The target was a GRAM domain-containing protein from the grass family, Poaceae, possibly a single domain of it, and the starting design was a 66-residue minibinder. All structures and binding outcomes described here were computed rather than measured.

Target sequence: IFFLLGRIVWLWIVRLNSSLFPTYAVALGPKLSETVKGKLTLGARILQAGGVEKVFRQWFSVDKNERLVRASQCYLSTTAGPIAGMLFVSTERVAFRSDRSLAVAAPDGAKLRVPYKVTIPLRKVRRAVPTQNKHKPEQRYIEVLTNDGFEFWFMGFLSYHRSLQHLEQAIAQARR

Starting binder sequence: MANYIVIVVYKNGKEKEYYFDKDQEEEAYEFIFNVREKEKNFAEAMLVEFDKDRGEIDILAMIRPR

Structure prediction before any mutation:
């Protein structure tokens, strides 16, 4: 995926730098700024967008009566590796959006850069299950199990017990 | 053009992709719902939707072996 970064960066630079930023931004390159800004960029991008609740509402087309309960940095666990992103727990849903966009093939053969999203209405959540890796007990997961038997695994929470508590409370409240 | 993809990842690391058109959402869900019964060596399966208009990939469902 990072092997396609040069082509994806080219498409972004042509669109952005032709209207907003001069071509000198290309000379800085993603290598130099990506290492430092990559680890700090999520927080900065959220602030630039007007805060965590604003990005939640924009990213998931949230109704006006829906309230955000908690936003947590974490990873979506897949067999291809963890995907860094942000988990949102609201009065209506559990939602995740990846931190980085990933390259995918467009129908015309061009590579597009698109984020990954998960949206699970709370009414479809059967329960949140705290789970540990038996071989690496420091790796803790929150498994979101749905009523129809699907499962989503989240890991790498900064405040694991708080994130789990808020999710459990949201699920319980949605059943009332 | 395919709107839904079920990706089945096997324990040996190989992947199979099953494609469904935009009017086949129910078929795609039925497919992934039955993966545990029909696929003996899978490690994980996911159902994704490519939202061309929003430029996003929605992961609609994931399963692992029981």
């Amino acid at each position: 995926i990072f092997f396609l970064l040069g082509r994806i960066v080219w498409l972004w630079i042509v669109r952005l730098n032709s209207s907003l930023f001069p071509t000198y931004a290309v000379a800085l390159g993603p290598k130099l700024s990506e290492t430092v800004k990559g680890k700090l960029t999520l927080g900065a991008r959220i602030l630039q967008a007007g805060g965590v609740e604003k990005v939640f509402r924009q990213w998931f087309s949230v109704d006006k009566n829906e309230r955000l309960v908690r936003a947590s940095q974490c990873y979506l666990s897949t067999t291809a590796g963890p995907i860094a992103g942000m988990l949102f727990v609201s009065t209506e849903r559990v939602a995740f959006r990846s931190d980085r966009s990933l390259a995918v093939a467009a129908p015309d053969g061009a590579k597009l850069r698109v984020p990954y999203k998960v949206t699970i209405p709370l009414r479809k959540v059967r329960r949140a299950v705290p789970t540990q890796n038996k071989h690496k007990p420091e790796q803790r997961y929150i498994e979101v199990l749905t009523n129809d038997g699907f499962e989503f695994w989240f890991m790498g929470f900064l405040s694991y017990h708080r994130s789990l508590q808020h999710l459990e409370q949201a699920i319980a409240q949605a059943r009332r | 053009m395919a709107n839904y993809i079920v990706i089945v990842v096997y324990k040996n690391g190989k992947e199979k992709e099953y494609y469904f058109d935009k009017d086949q959402e129910e078929e795609a869900y039925e497919f992934i719902f039955n993966v545990r019964e029909k696929e003996k060596n899978f490690a994980e399966a996911m159902l994704v939707e490519f939202d061309k208009d929003r430029g996003e990939i929605d992961i609609l469902a994931m399963i692992r072996p029981r």

The binder lay with its fourth strand against the target's strands. Binder Ile57 and Ile59 made backbone hydrogen bonds in the region of target Pro115 and Lys117, and binder Met62 did so with target Glu151. Binder Tyr29, Ile32, Ala61 and Ile63 gathered around target Phe150. Salt bridges linked binder Glu56 and Asp58 to target Lys117, and binder Arg36 to target Glu151.

Each trial edited the binder and was compared with the reference, the best design up to that point.

## Trial 1: Phe50Asp and Ile59Trp

Binder Phe50, in the third strand, rested on target Leu112, while binder Ile59 packed against target Tyr116 and Val118. Together the edits were predicted to impair binding severely, and no reliable pose emerged. A charge in a nonpolar patch or an oversized ring between strands could each have been responsible.

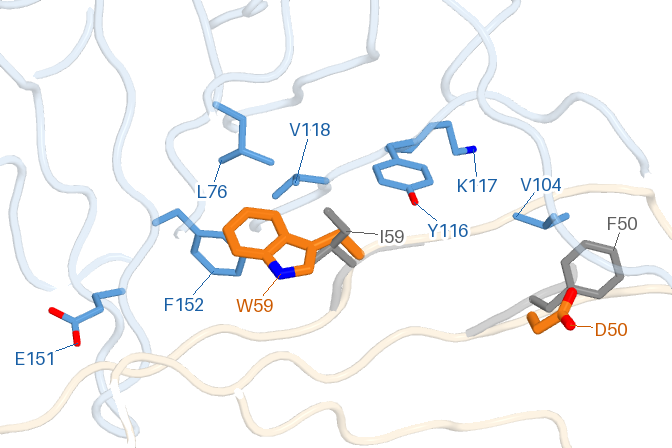
Ile59Trp and Phe50Asp laid onto the earlier design's pose, with old side chains gray, new ones orange and target residues, including Val104, Tyr116 and Val118, blue. Here and below, any dashes link polar atoms that lie close in one sampled model; the text follows the consensus of the predictions, so the two can differ.

## Trial 2: Phe50Thr

The binder ring touching target Leu112 was exchanged for a small polar side chain. The modelled interface deteriorated, and the binder could not be placed with confidence. Threonine probably lacked the reach and nonpolar surface to cover the leucine.

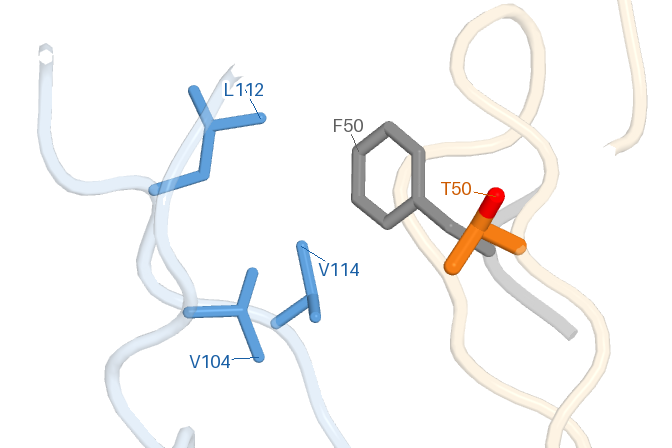
Phe50Thr with target Val104, Leu112 and Val114.

## Trial 3: Met1Gly

The binder's first residue lay against target Pro107. Removing its side chain was predicted to leave binding about the same, and the edit was not kept. Gly1 made no lasting contact, the pose shifted, and binder Ile57 lost touch with target Val104, so these contacts appeared dispensable.

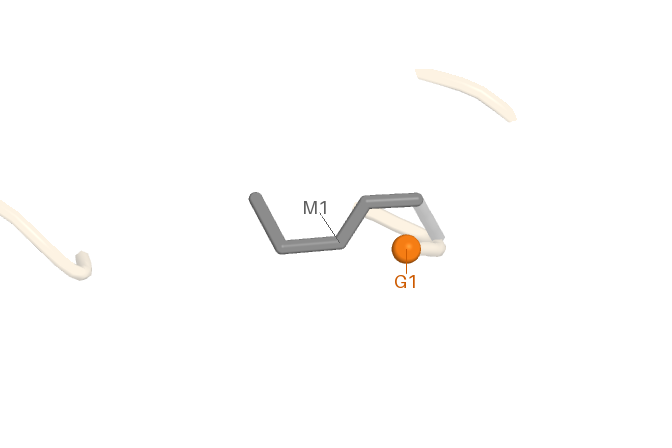
Met1Gly, with the old binder laid onto the new pose and no target residue close enough to draw.

## Trial 4: Gly55Pro and Asp58Asn

Binder Gly55, in the loop before the fourth strand, grazed target Val114 and Pro115, and binder Asp58 formed a salt bridge with target Lys117. The pair was predicted to boost binding and became the reference. Pro55 touched the same residues just as lightly, and Asn58 only brushed the lysine, so the contacts did not explain the gain. Proline may have stiffened the loop, but neither edit was tested alone.

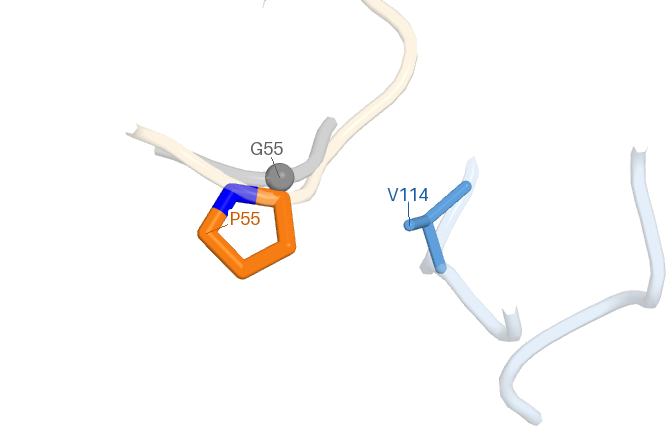
Gly55Pro beside target Val114.

## Trial 5: Tyr19Leu

Binder Tyr19, in the second strand, made only glancing contact with target Pro107. With leucine there, the modelled interface was neither clearly better nor worse, and the reference stood. Leu19 met target Phe2 in a shifted pose, perhaps trading one peripheral contact for another.

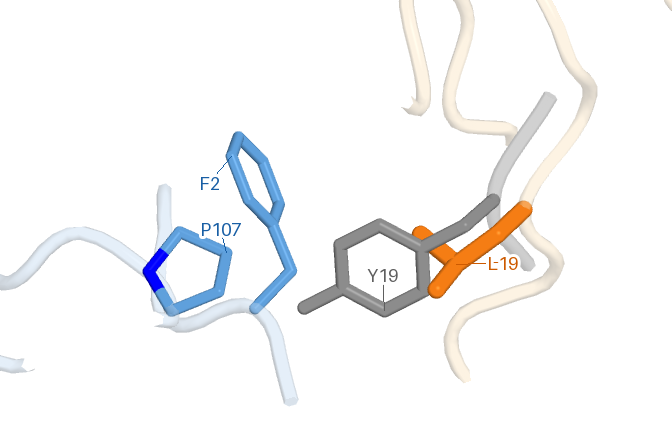
Tyr19Leu with target Phe2 and Pro107.

## Trial 6: Ala61Phe

Binder Ala61, in the fourth strand, set its methyl group against target Phe150. Phenylalanine was predicted to diminish binding sharply. No credible pose was found, suggesting that the space beside the target's ring could not hold a second one.

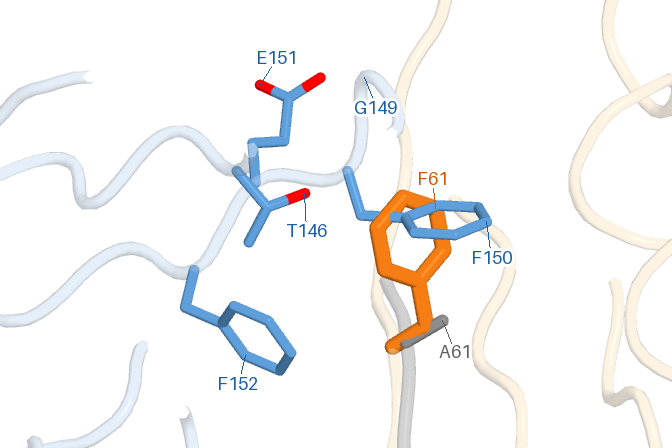
Ala61Phe laid onto the earlier design's pose, near target Gly149, Phe150 and Phe152.

## Trial 7: Glu56Val and Ile59Thr

Binder Glu56 lay along target Pro115 and Lys117 and paired with the lysine's charge; binder Ile59 contacted target Tyr116 and Val118. The modelled interface deteriorated greatly, leaving no dependable pose. Valine could not form the salt bridge and threonine offered less nonpolar surface, so either edit might have contributed.

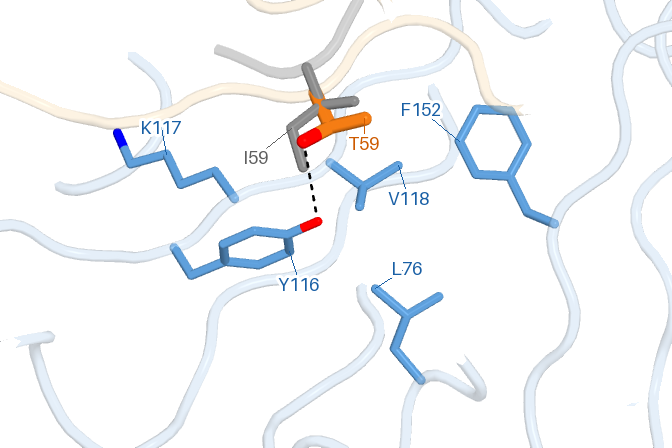
Ile59Thr near target Tyr116, Lys117 and Val118.

## Trial 8: Ala61Ile

The binder alanine facing target Phe150 was replaced by a branched side chain. This was predicted to impair binding heavily, and the binder's placement became uncertain. Since both an aromatic and an aliphatic replacement fared badly, size was the likely problem.

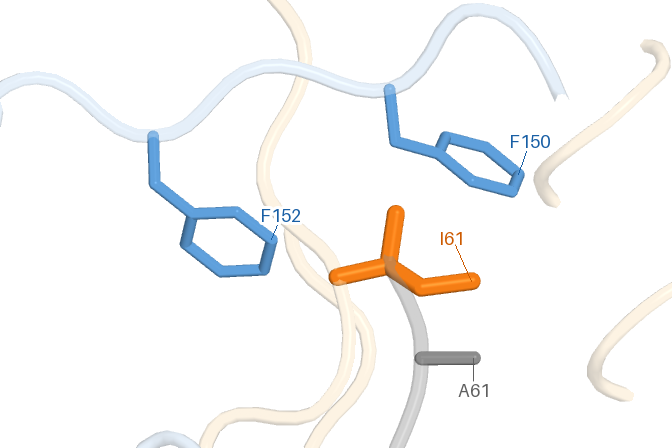
Ala61Ile with target Phe150 and Phe152.

## Trial 9: Phe33Tyr and Arg64Met

Binder Phe33, in the helix, lightly touched target Asp148 and Phe150. Binder Arg64, near the chain's end, hydrogen-bonded to target Ser77 and Glu151 and lay against Trp153. The edits were predicted to diminish binding. In a shifted pose, Tyr33 packed more fully on its two neighbours, but Met64 kept only the backbone bond to Glu151. The lost arginine contacts plausibly outweighed the added packing, although the edits were not separated.

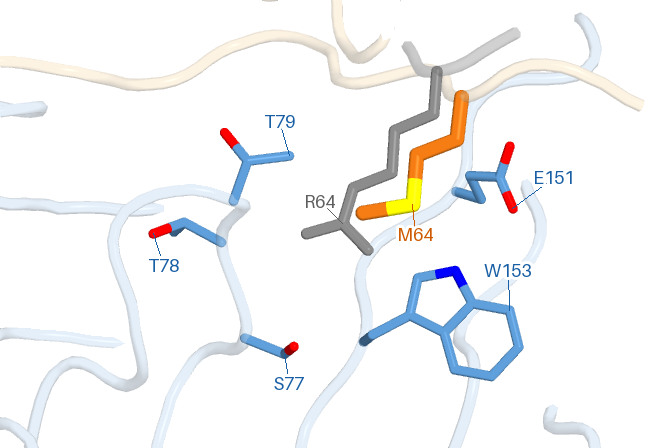
Arg64Met with target Ser77, Glu151 and Trp153.

## Trial 10: Asn3Lys and Ile59Arg

Binder Asn3, in the first strand, had no persistent target contact, whereas binder Ile59 sat on target Tyr116 and Val118. Binding was predicted to be greatly impaired, with no trustworthy pose. A positive charge in a nonpolar site next to target Lys117 seemed the likelier cause, but an effect of Lys3 could not be excluded.

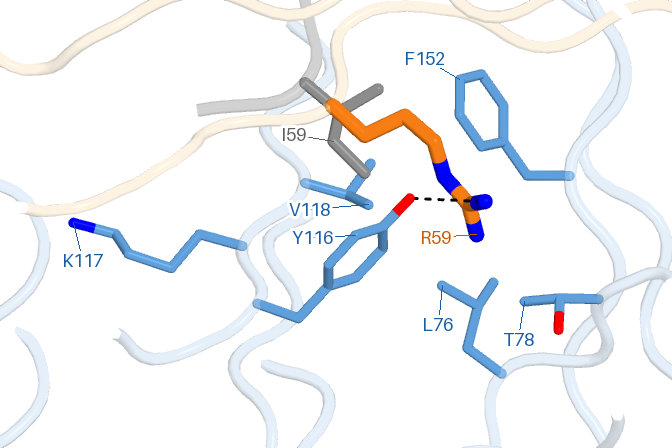
Ile59Arg near target Tyr116, Lys117 and Val118.

## Trial 11: Tyr29Trp and Phe50Trp

Binder Tyr29, in the helix, leaned on target Phe150, and binder Phe50 on target Leu112. Enlarging both rings left predicted binding much as it was, and neither edit was retained. The pose shifted: Trp29 still met Phe150, Trp50 spread over target Ala106, Pro107, Leu112 and Val114, and binder Phe33 packed against target Asp148. Both sites apparently accepted a larger aromatic, without net benefit from the extra contacts.

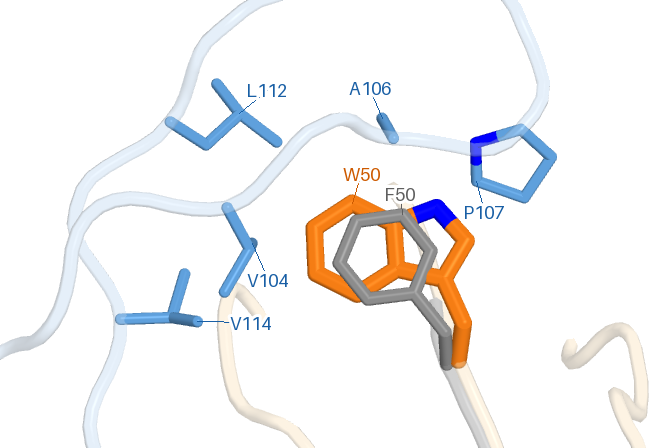
Phe50Trp with target Ala106, Pro107, Leu112 and Val114.

## Trial 12: Ile57His

Binder Ile57 packed on target Val114 and Tyr116 while its backbone paired with target Pro115 and Lys117. With histidine, the modelled interface deteriorated drastically and no confident placement remained. A flat, polar ring probably suited this nonpolar site poorly and may have disturbed the strand pairing.

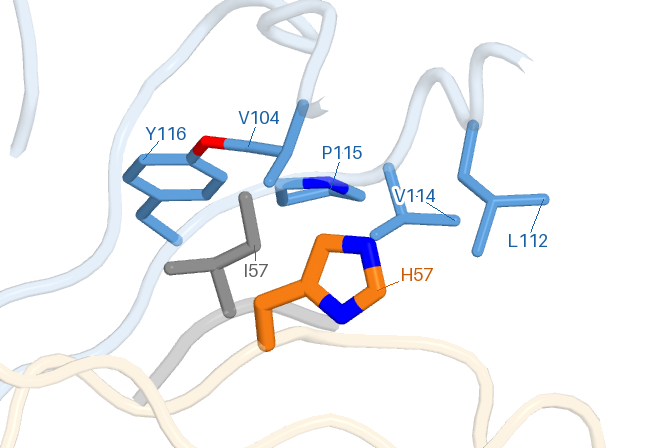
Ile57His near target Val114, Pro115 and Tyr116.

## Trial 13: Leu60Ile

Binder Leu60, in the fourth strand, only skimmed target Phe152. Its isomer was predicted to impair binding. Ile60 touched the ring just as faintly and the pose shifted. The contacts gave no explanation, though branching nearer the backbone may have altered the binder's own packing.

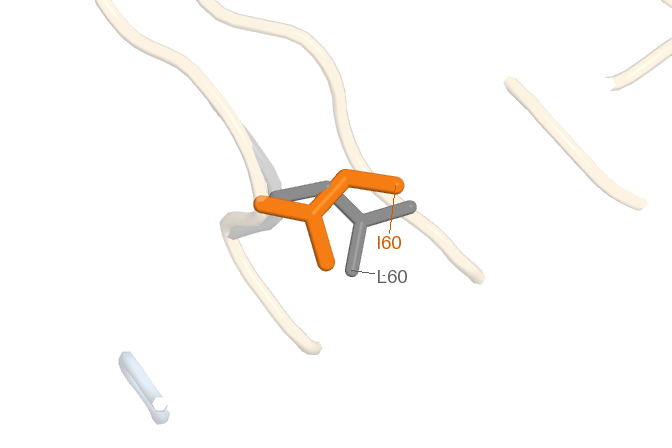
Leu60Ile, with no target residue close enough to draw.

## Trial 14: Lys52Tyr

Binder Lys52, in the loop after the third strand, had no stable contact with the target. Tyrosine was predicted to improve binding, and this design became the reference. Tyr52 packed against target Pro107, and in the shifted pose binder Phe50 gained target Val104 and Val114. The ring probably extended the nonpolar interface better than a flexible, charged lysine could.

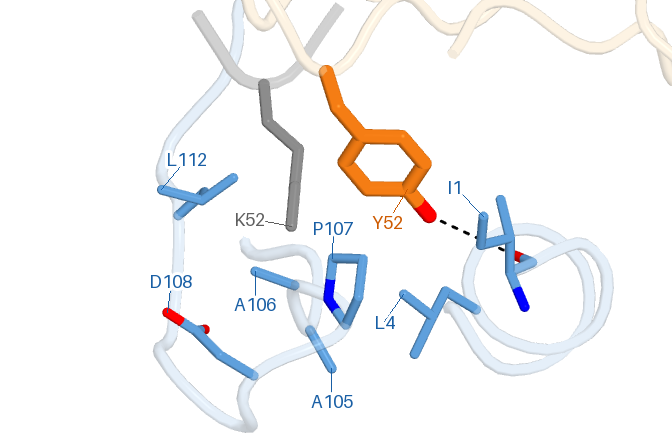
Lys52Tyr near target Ala106, Pro107 and Leu112.

## Trial 15: Tyr29Trp

The binder tyrosine resting on target Phe150 was now enlarged alone. The modelled interface was essentially unchanged in quality, so the reference was kept. Trp29 preserved the contact and binder Phe33 again picked up target Asp148, suggesting that either ring served here.

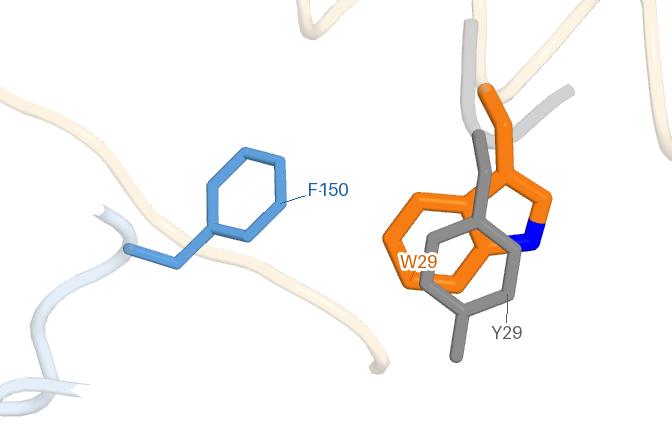
Tyr29Trp beside target Phe150.

## Trial 16: Val48Leu

Binder Val48, in the third strand, did not consistently touch the target. Leucine was predicted to boost binding and was carried forward. Leu48 reached target Trp12, and the pose shifted. Binder Ala2 gained a backbone hydrogen bond to Trp12, binder Ile5 packed on the same residue, and binder Glu15 met target Ile8. Binder Phe50 lost target Val104, and binder Tyr52 lost target Pro107. The longer side chain probably helped bring the target's helix against the binder's sheet.

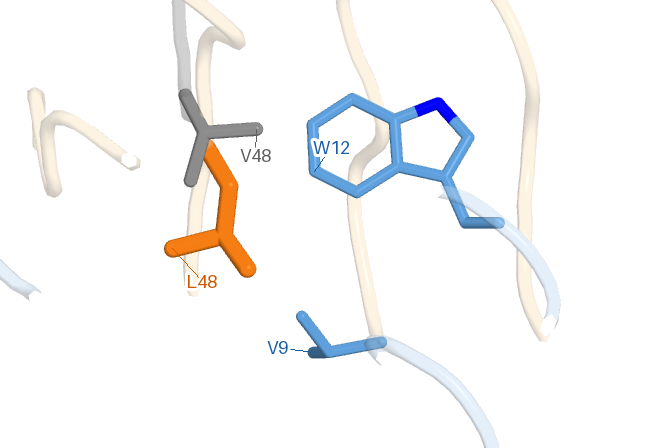
Val48Leu with target Val9 and Trp12.

## The final design

The best design combined Val48Leu, Lys52Tyr, Gly55Pro and Asp58Asn. It was predicted to bind far better than the starting design, with a confidently modelled interface.

Final binder sequence: MANYIVIVVYKNGKEKEYYFDKDQEEEAYEFIFNVREKEKNFAEAMLLEFDYDRPEINILAMIRPR

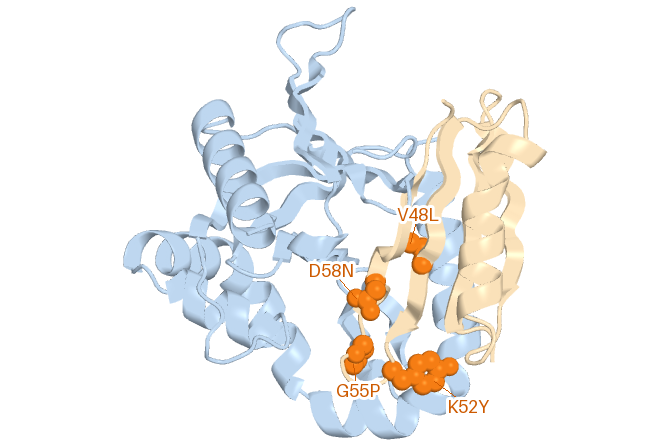
The whole final complex, with the target pale blue, the binder pale orange and side chains that differ from the start as orange spheres.

## What the target wants from a binder

The predictions favored a binder whose fourth strand paired with the target's backbone at Pro115, Lys117 and Glu151. Isoleucine suited binder position 57, against target Val114 and Tyr116. It also appeared to suit position 59, against target Tyr116 and Val118, although every replacement there came with a second edit. Binder position 61 needed to stay small beside target Phe150, position 60 did better with leucine than isoleucine, and position 29 accepted tyrosine or tryptophan. Binder Glu56 and Arg64 seemed worth keeping for their polar contacts with target Lys117 and Ser77, respectively, again on the evidence of paired edits.

The predictions also favored nonpolar cover for the target's helical surface. In the final model, binder Leu48 lay on target Trp12, binder Phe50 on target Trp12, Ile13 and Leu16 as well as Val114, and binder Tyr52 on target Leu20. Binder Pro55 and Asn58 were favored as a pair. The changes to avoid were bulk at binder position 61, small polar residues at 50, histidine at 57 and, probably, polar, charged or oversized side chains at 59.